Minibinder variants against flowering-promoting factor 1-like protein 1

The target was flowering-promoting factor 1-like protein 1, from flowering plants (Mesangiospermae), and the sequence used may represent one domain of it. The site, approached by an 82-residue helical minibinder, combined a helix, neighbouring strands and a loop.

Target sequence: MSVWVFNSNGVITTQNASKRKALVHLPTGQVVSSYSSLEQILRELGWERYYEGESDLYQFHKHSSIDLISLPRDFSRFSSVYMYDIVIKNPNIFHVRDV

Starting binder: GDEEIKKLATIVAMNEMLRIAKLMEEAGASKEEIKELAKTYSKMMDNDIKIYIALGGLEILRKEVAKLDVPKVEKAYNELLQ

A model of the two together, with the target as the first chain:
């Protein structure tokens, strides 16, 4: 989960938990809670690691398409924009829900 | 060349954001939330464009864009950001 803990005045703010999202893997009903579990699921769907991009990114591609998934290396920064990207690129496999 | 890849990849990214916006609307997101996420997604796609250029993905991008009603995608995307 990506969190900005810094505001414009230098005061650290807590994450707004009421706006947090979770990525759900529909076939199992499980929340994706780590990149290792996400990588396993994506590999089963035909995604492969892409290593030649930016070193601070965690990326996947499919050879049969132009699709690319680009994630922050640090799972704590995994936020809703990345989750929706995964949903549209894997139809009927994932769902974003509030937590 | 690189200019055509950039143009085509931008169109693909617009369509992707429209699909994301639809999911967000169905989940009850506000227009403001969707606009903010669209700005973030656009920045993510700048990196992807560099990768498409490096991979020489022109023919694949041409095929993907040929499936789209480009004027409709561009109009809808611009309306999303208003």
């Amino acid at each position: 989960m990506s969190v900005w803990v810094f505001n414009s005045n230098g005061v650290i703010t807590t994450q707004n938990a009421s706006k947090r999202k979770a990525l759900v893997h529909l076939p199992t009903g499980q929340v994706v809670s780590s990149y290792s579990s996400l990588e396993q699921i994506l590999r089963e769907l035909g995604w492969e690691r892409y290593y030649e991009g930016e070193s601070d990114l965690y990326q996947f591609h499919k050879h049969s398409s132009i699709d690319l998934i680009s994630l922050p290396r640090d799972f704590s920064r995994f936020s809703s924009v990345y989750m929706y990207d995964i949903v549209i690129k894997n139809p009927n496999i994932f769902h974003v829900r509030d937590v | 060349g690189d200019e055509e890849i950039k143009k085509l990849a931008t169109i693909v990214a617009m369509n992707e954001m429209l699909r994301i916006a639809k999911l967000m609307e169905e989940a009850g997101a506000s227009k403001e939330e969707i606009k903010e996420l669209a700005k973030t997604y656009s920045k993510m796609m700048d990196n992807d464009i560099k990768i498409y250029i490096a991979l020489g993905g022109l023919e694949i991008l041409r095929k993907e864009v040929a499936k789209l009603d480009v004027p409709k995608v561009e109009k809808a995307y611009n309306e999303l950001l208003q």

In the starting design, binder helices 1 and 2 lay against the target helix carrying Val81, Tyr84, Asp85 and Ile88. Helix 2 continued across target Ser70, Leu68 and Tyr50, while helix 3 met the target loop around Ile66. All structures and outcomes here came from computational prediction, and none was measured. Each mutant was built on and compared with the current lead, initially the starting design, and all changes refer to the binder.

The first mutant was L23I+M44K+Y52W. Binder Leu23 had touched target Tyr84 and Val87, Met44 had rested on target Val81 and Tyr82, and Tyr52 had hydrogen-bonded to the backbone of target Ile66. Predicted binding was about the same, and the changes were dropped. Lys44 formed a salt bridge with target Asp85 but sat near the like charge of Lys89. Ile23 lost target Val87, while Trp52 kept the backbone bond and added target Leu68, so gains and losses may have cancelled.

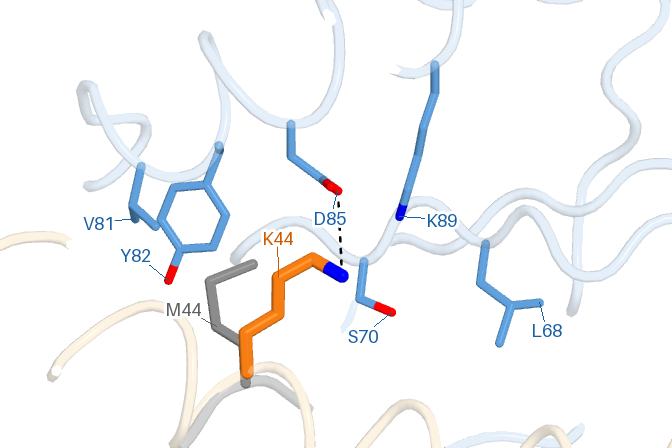
M44K near target Val81, Tyr82, Asp85 and Lys89, with the old side chain gray, the new one orange and target residues blue. Dashes in these pictures mark polar contacts in a single prediction; the text counts only contacts that most of the models share.

E64D shortened a helix 3 glutamate that leaned on target Ile66. The mutant came out level in the prediction and was not kept. Asp64 had no stable contact with the target, suggesting that the original one contributed little.

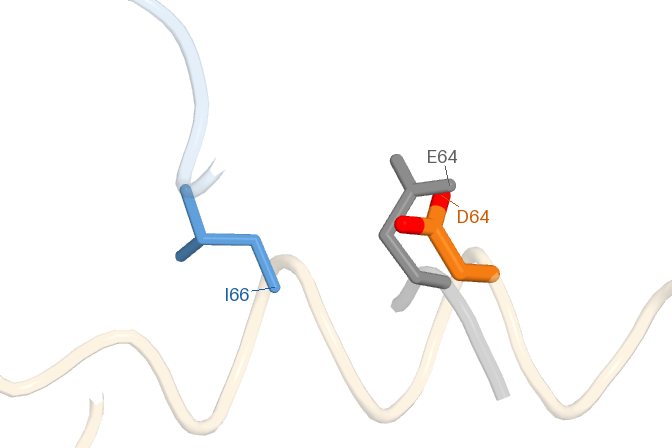
E64D beside target Ile66.

L37A trimmed a helix 2 leucine that lay against target Val81 and Tyr84. Predicted binding was far stronger, and this mutant became the current lead. Ala37 kept only the Val81 contact, and nearby binder Thr40 now reached target Tyr82. The leucine may have been too bulky for this spot, with a methyl group letting the helices settle together more comfortably.

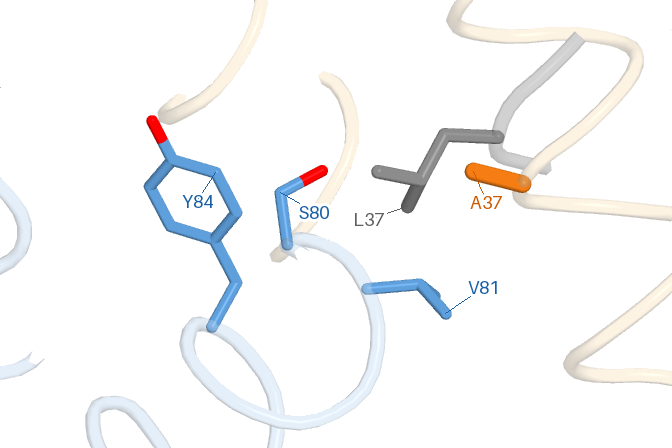
L37A with target Ser80, Val81 and Tyr84.

L55D put an acid in place of a helix 2 leucine that only grazed target Tyr50. The prediction hardly moved, so Leu55 stayed. Asp55 made a hydrogen bond to that tyrosine, but the gain may have been offset by the cost of taking water away from a charged group.

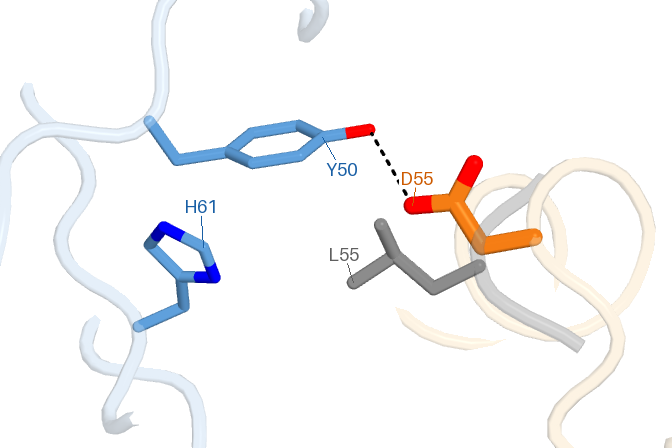
L55D near target Tyr50 and His61.

E16R+I20Q+Y52M altered helices 1 and 2. Glu16 had touched target Ile88 close to the acidic Asp67 and Asp85, and Ile20 had covered target Tyr84, Asp85 and Ile88. Tyr52 had contacted target Ile66 and Leu68 alongside its backbone bond. The mutant came out far behind in the prediction. Arg16 paired with target Asp67 but approached Lys89, Gln20 bonded to the backbone of target Val81 but left Ile88, and Met52 lacked the bond to target Ile66. Binder Arg19 also lost its bond to the target backbone. The new polar contacts probably failed to replace the old fit, though no single change could be blamed.

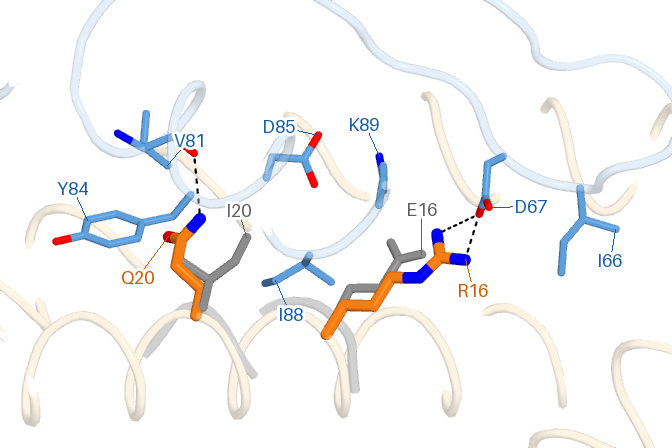
I20Q and E16R among target Asp67, Val81, Tyr84, Ile88 and Lys89.

I60W enlarged a helix 3 residue that sat on target Ile66. It was expected neither to help nor to hurt and was set aside. Trp60 touched target Ser65 as well as Ile66, so the loop seemed to have room for a large ring without rewarding it.

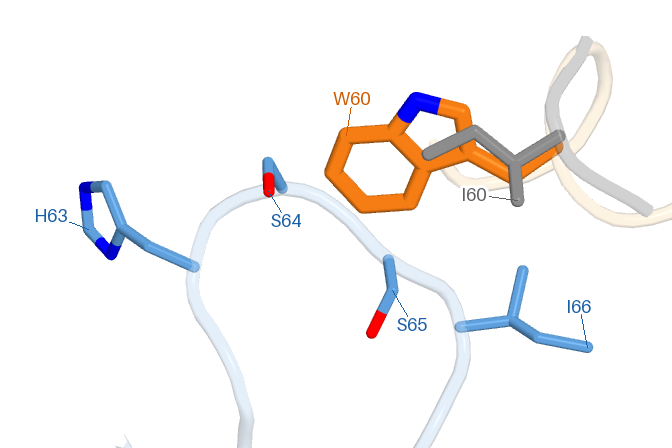
I60W along target His63, Ser64, Ser65 and Ile66.

In helix 2, I51T replaced an isoleucine nestled against target Tyr50 and Leu68. Predicted binding was essentially unchanged, and the current lead stood. Thr51 retained both contacts and added a hydrogen bond to target Gln59. A smaller branched side chain apparently sufficed, with no net benefit from the hydroxyl.

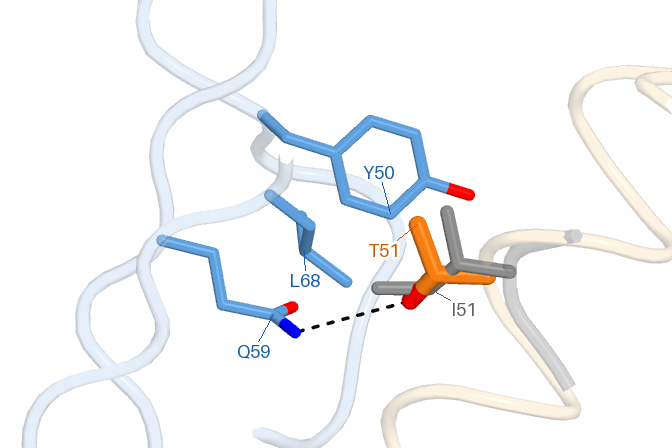
I51T with target Tyr50, Gln59 and Leu68.

R19Q removed a helix 1 arginine that lay on target Ile88 and hydrogen-bonded to its backbone. The mutant was predicted to bind about as well as the current lead and was not adopted. Gln19 only brushed Ile88, which suggested that the arginine's contacts were dispensable.

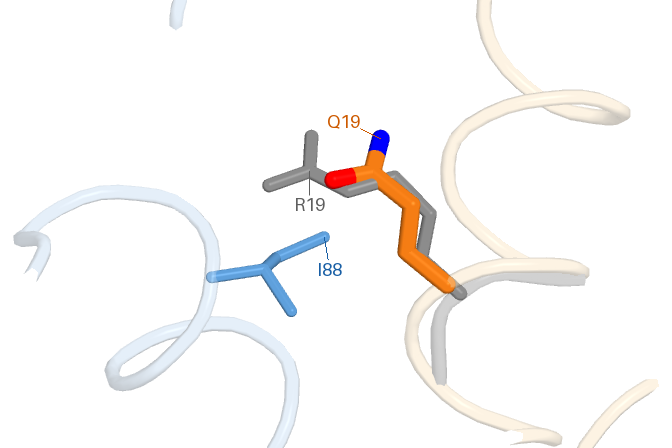
R19Q beside target Ile88.

M24I+E33H+I51M changed a methionine resting on target Tyr84, a glutamate at the fringe near target Ser18 and Lys19, and the isoleucine on target Tyr50 and Leu68. Predicted binding was far weaker. Ile24 still touched target Tyr84, His33 skimmed target Ser80, and Met51 added target Gln59, but binder Tyr41 lost its hydrogen bond to target Asp85. Branching near the backbone at position 24, or extra length at 51, may have shifted the helices enough to break that bond.

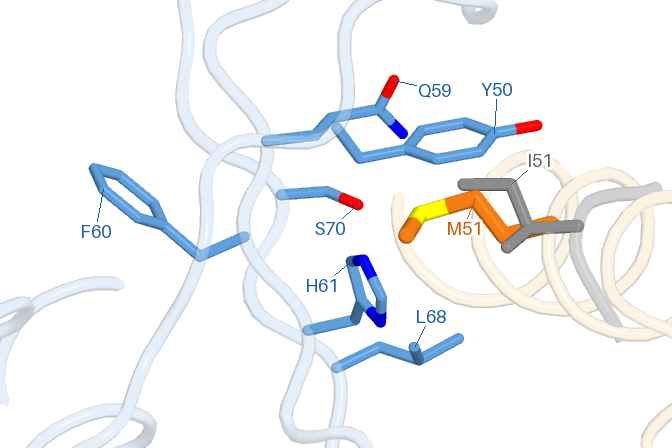
I51M among target Tyr50, Gln59, His61 and Leu68.

M44A+I51K+Y52W fell entirely within helix 2, where Met44 had touched target Tyr82, Ile51 target Tyr50 and Leu68, and Tyr52 target Ile66 and Leu68. Together the changes were expected to hurt. Lys51 reached target His61 and the backbone of Asp67, but Ala44 made almost no contact and Trp52 lost target Leu68. Binder Asp48 traded its hydrogen bond to target Ser70 for a salt bridge with Lys89. Removing the methionine's bulk may have unsettled this stretch, although that change was not tested alone.

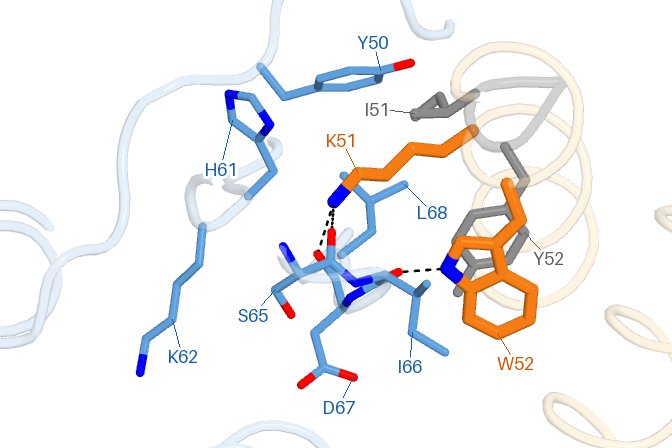
I51K and Y52W with target Tyr50, His61, Ile66, Asp67 and Leu68.

I60L exchanged the helix 3 isoleucine on target Ile66 for its isomer. This mutant came out ahead in the prediction and became the current lead, now carrying L37A+I60L. Leu60 spread across target Ser64, Ser65 and Ile66, while target Lys89 gained a salt bridge from binder Glu16 and a hydrogen bond from binder Tyr41. Since tryptophan had made no difference here, shape probably mattered more than size.

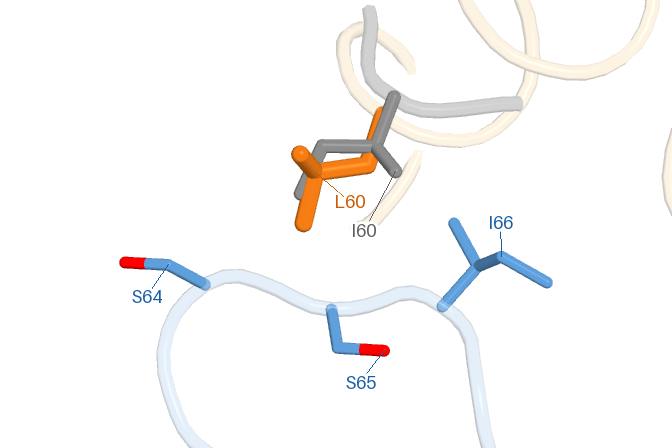
I60L against target Ser64, Ser65 and Ile66.

I51V took one carbon from the side chain facing target Tyr50 and Leu68. There was no appreciable shift in predicted binding, and the current lead was retained. Val51 held both contacts, consistent with the tolerance already seen for threonine.

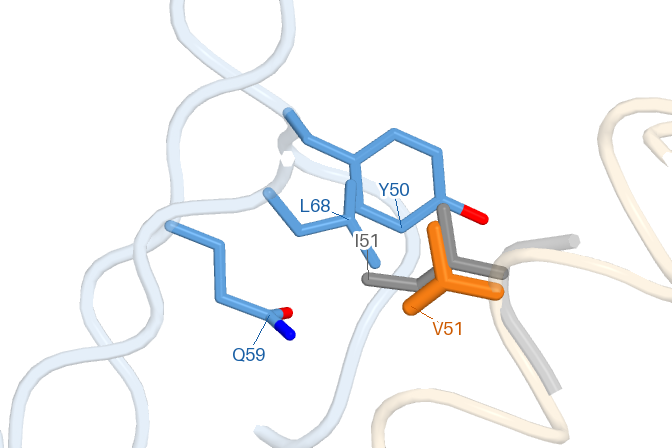
I51V near target Tyr50, Gln59 and Leu68.

The next mutant was I20M+T40W+D48T. Ile20 had lain on target Tyr84, Asp85 and Ile88, Thr40 had touched target Val81, and Asp48 had contacted target Leu68 while hydrogen-bonding to Ser70. The combination was predicted to bind far worse. Met20 exchanged target Ile88 for Val81, Trp40 bonded to target Tyr82, and Thr48 lost the serine bond. Binder Tyr41 also lost its packing on target Val81 and Asp85 and its bond to Lys89. The tryptophan may have displaced its neighbour, though the losses at positions 20 and 48 could matter as much.

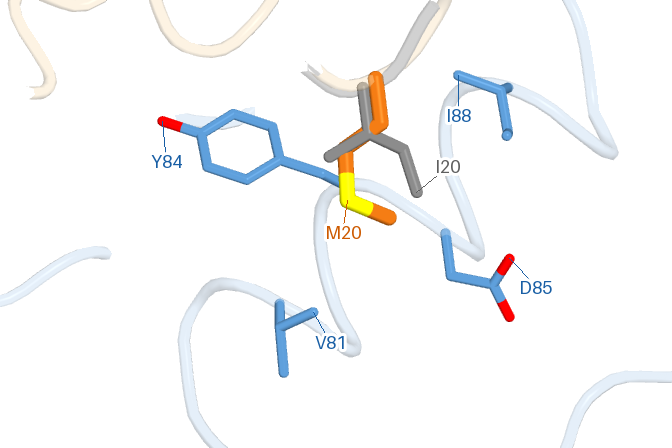
I20M with target Val81, Tyr84, Asp85 and Ile88.

N47A+I51V+G57K involved an asparagine on target Leu57, the isoleucine on target Tyr50 and Leu68, and a helix 3 glycine with no lasting target contact. Predicted binding was stronger, and all three changes entered the current lead. Lys57 hydrogen-bonded to the backbone of target Lys62 and Ser65, Ala47 made only glancing contacts, and Val51 kept its partners. Target Ile66 lost binder Leu60 but gained binder Val12. Because I51V alone had been neutral, the benefit plausibly came from the lysine securing the loop, the small helix-favoring alanine, or both.

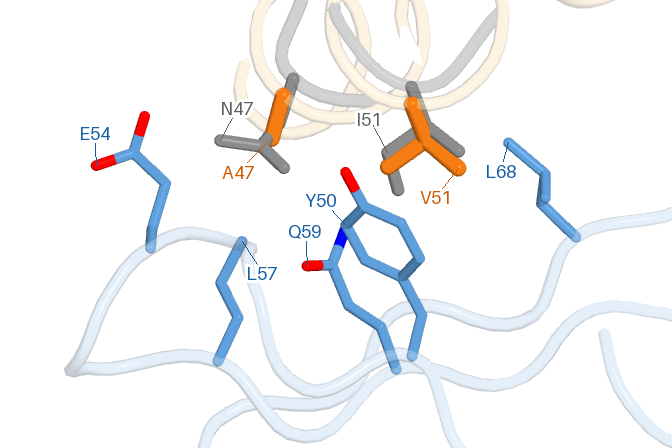
I51V and N47A among target Tyr50, Glu54, Leu57, Gln59 and Leu68.

R19I placed a hydrophobic residue where the arginine had bonded to the backbone of target Ile88. The prediction was about even, so Arg19 remained. Ile19 touched Ile88 without the hydrogen bond, and, as with glutamine, that bond appeared unnecessary.

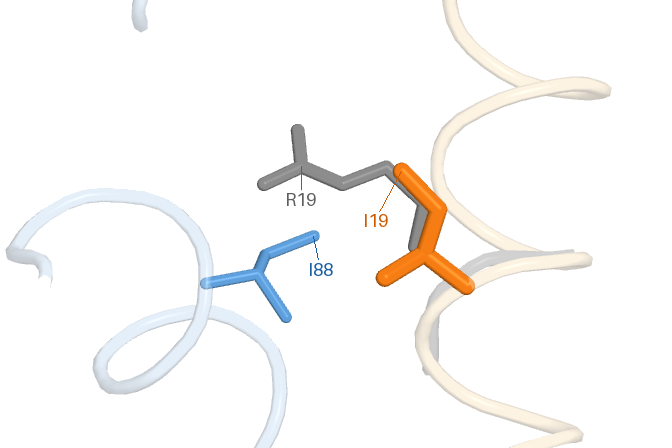
R19I next to target Ile88.

V51I+A54T+L61K changed the valine on target Tyr50 and Leu68, an alanine just within reach of Tyr50, and a helix 3 leucine on target Ile66. The mutant came out behind in the prediction. Each new residue kept the same partners, though binder Tyr41 lost its bond to target Lys89 and binder Leu23 left target Val87. The local contacts did not explain the result. Isoleucine and valine had been interchangeable at 51, so a charge against hydrophobic Ile66, or threonine's poorer fit in a helix, seemed likelier causes.

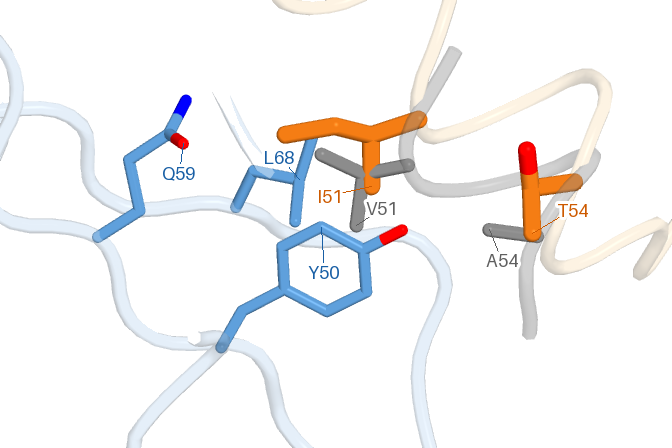
V51I and A54T with target Tyr50, Gln59 and Leu68.

In A13S+E16F+S42K, only Glu16 had been in steady contact, touching target Ile88 and pairing with Lys89 while close to Asp67 and Asp85. Predicted binding stayed much the same, and the mutant was not carried forward. Phe16 lay on target Ile66, Ile88 and Lys89, and the other two residues remained off the interface. Added nonpolar contact and relief from acidic neighbours may have balanced the lost salt bridge.

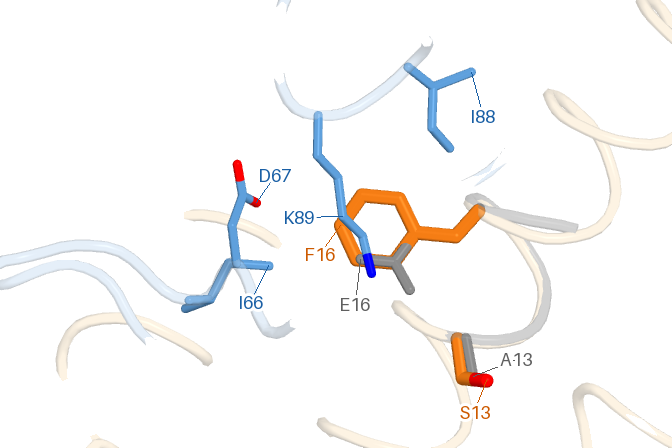
E16F and A13S with target Ile66, Asp67, Ile88 and Lys89.

M24V+Y52W+L55F replaced the methionine on target Tyr84, the tyrosine on target Ile66 and Leu68, and a leucine that by now rested on target Tyr50 and His61. These changes were expected to hurt badly. All three positions kept their partners, but binder Tyr41 lost its hydrogen bond to target Asp85, and binder Ile20 left target Val81. The same bond had broken in the mutant containing M24I, hinting that position 24 needed a long, unbranched side chain, though crowding by the larger rings was also possible.

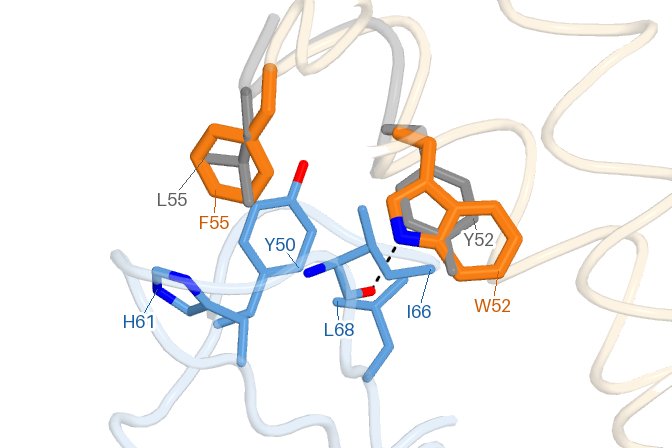
Y52W and L55F near target Tyr50, His61, Ile66 and Leu68.

The best design overall was L37A+N47A+I51V+G57K+I60L. It was predicted to bind far better than the starting design, and its interface was modelled with confidence.

Final binder: GDEEIKKLATIVAMNEMLRIAKLMEEAGASKEEIKEAAKTYSKMMDADIKVYIALGKLELLRKEVAKLDVPKVEKAYNELLQ

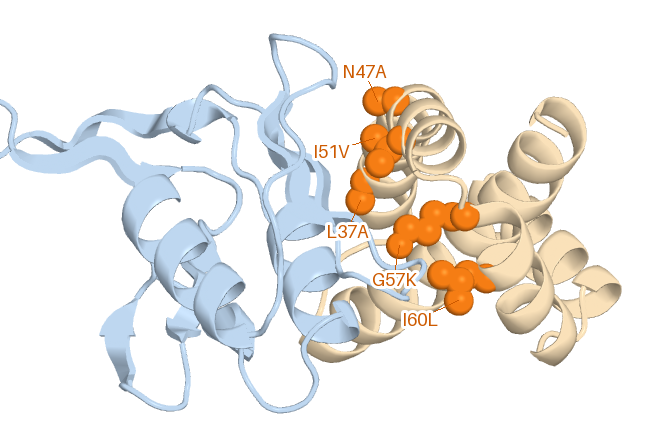
The final complex, with the target pale blue, the binder pale orange and side chains that differ from the start shown as orange spheres.

Against the target helix, the predictions favored a nonpolar surface formed by binder Ile20, Leu23 and Met24, together with a small residue at 37, where alanine gave the largest improvement. Binder Tyr41 supplied a ring against target Val81 and hydrogen bonds to Asp85 and Lys89. Across the strands, the favored arrangement had binder Met44 spanning target Leu57, Ser70 and Tyr82, Asp48 bonded to target Ser70, and a compact branched residue at 51. At the target loop, it had binder Tyr52 bonded to the backbone of Ile66, leucines at 60 and 61, and Lys57 reaching the backbone, although Lys57 was tested only together with Ala47 and Val51.

Binder positions 19 and 64 tolerated the changes tried, and extra hydrogen bonds from 51 or 55 brought no predicted gain. The predictions disfavored combinations that put isoleucine or valine at 24, replaced Ile20, lengthened residue 51, charged residue 61, or disturbed the hydrogen bonds of Tyr41 and Asp48. Each of these cautions came from mutants with several changes, so they are less certain than the preferences for Ala37 and Leu60.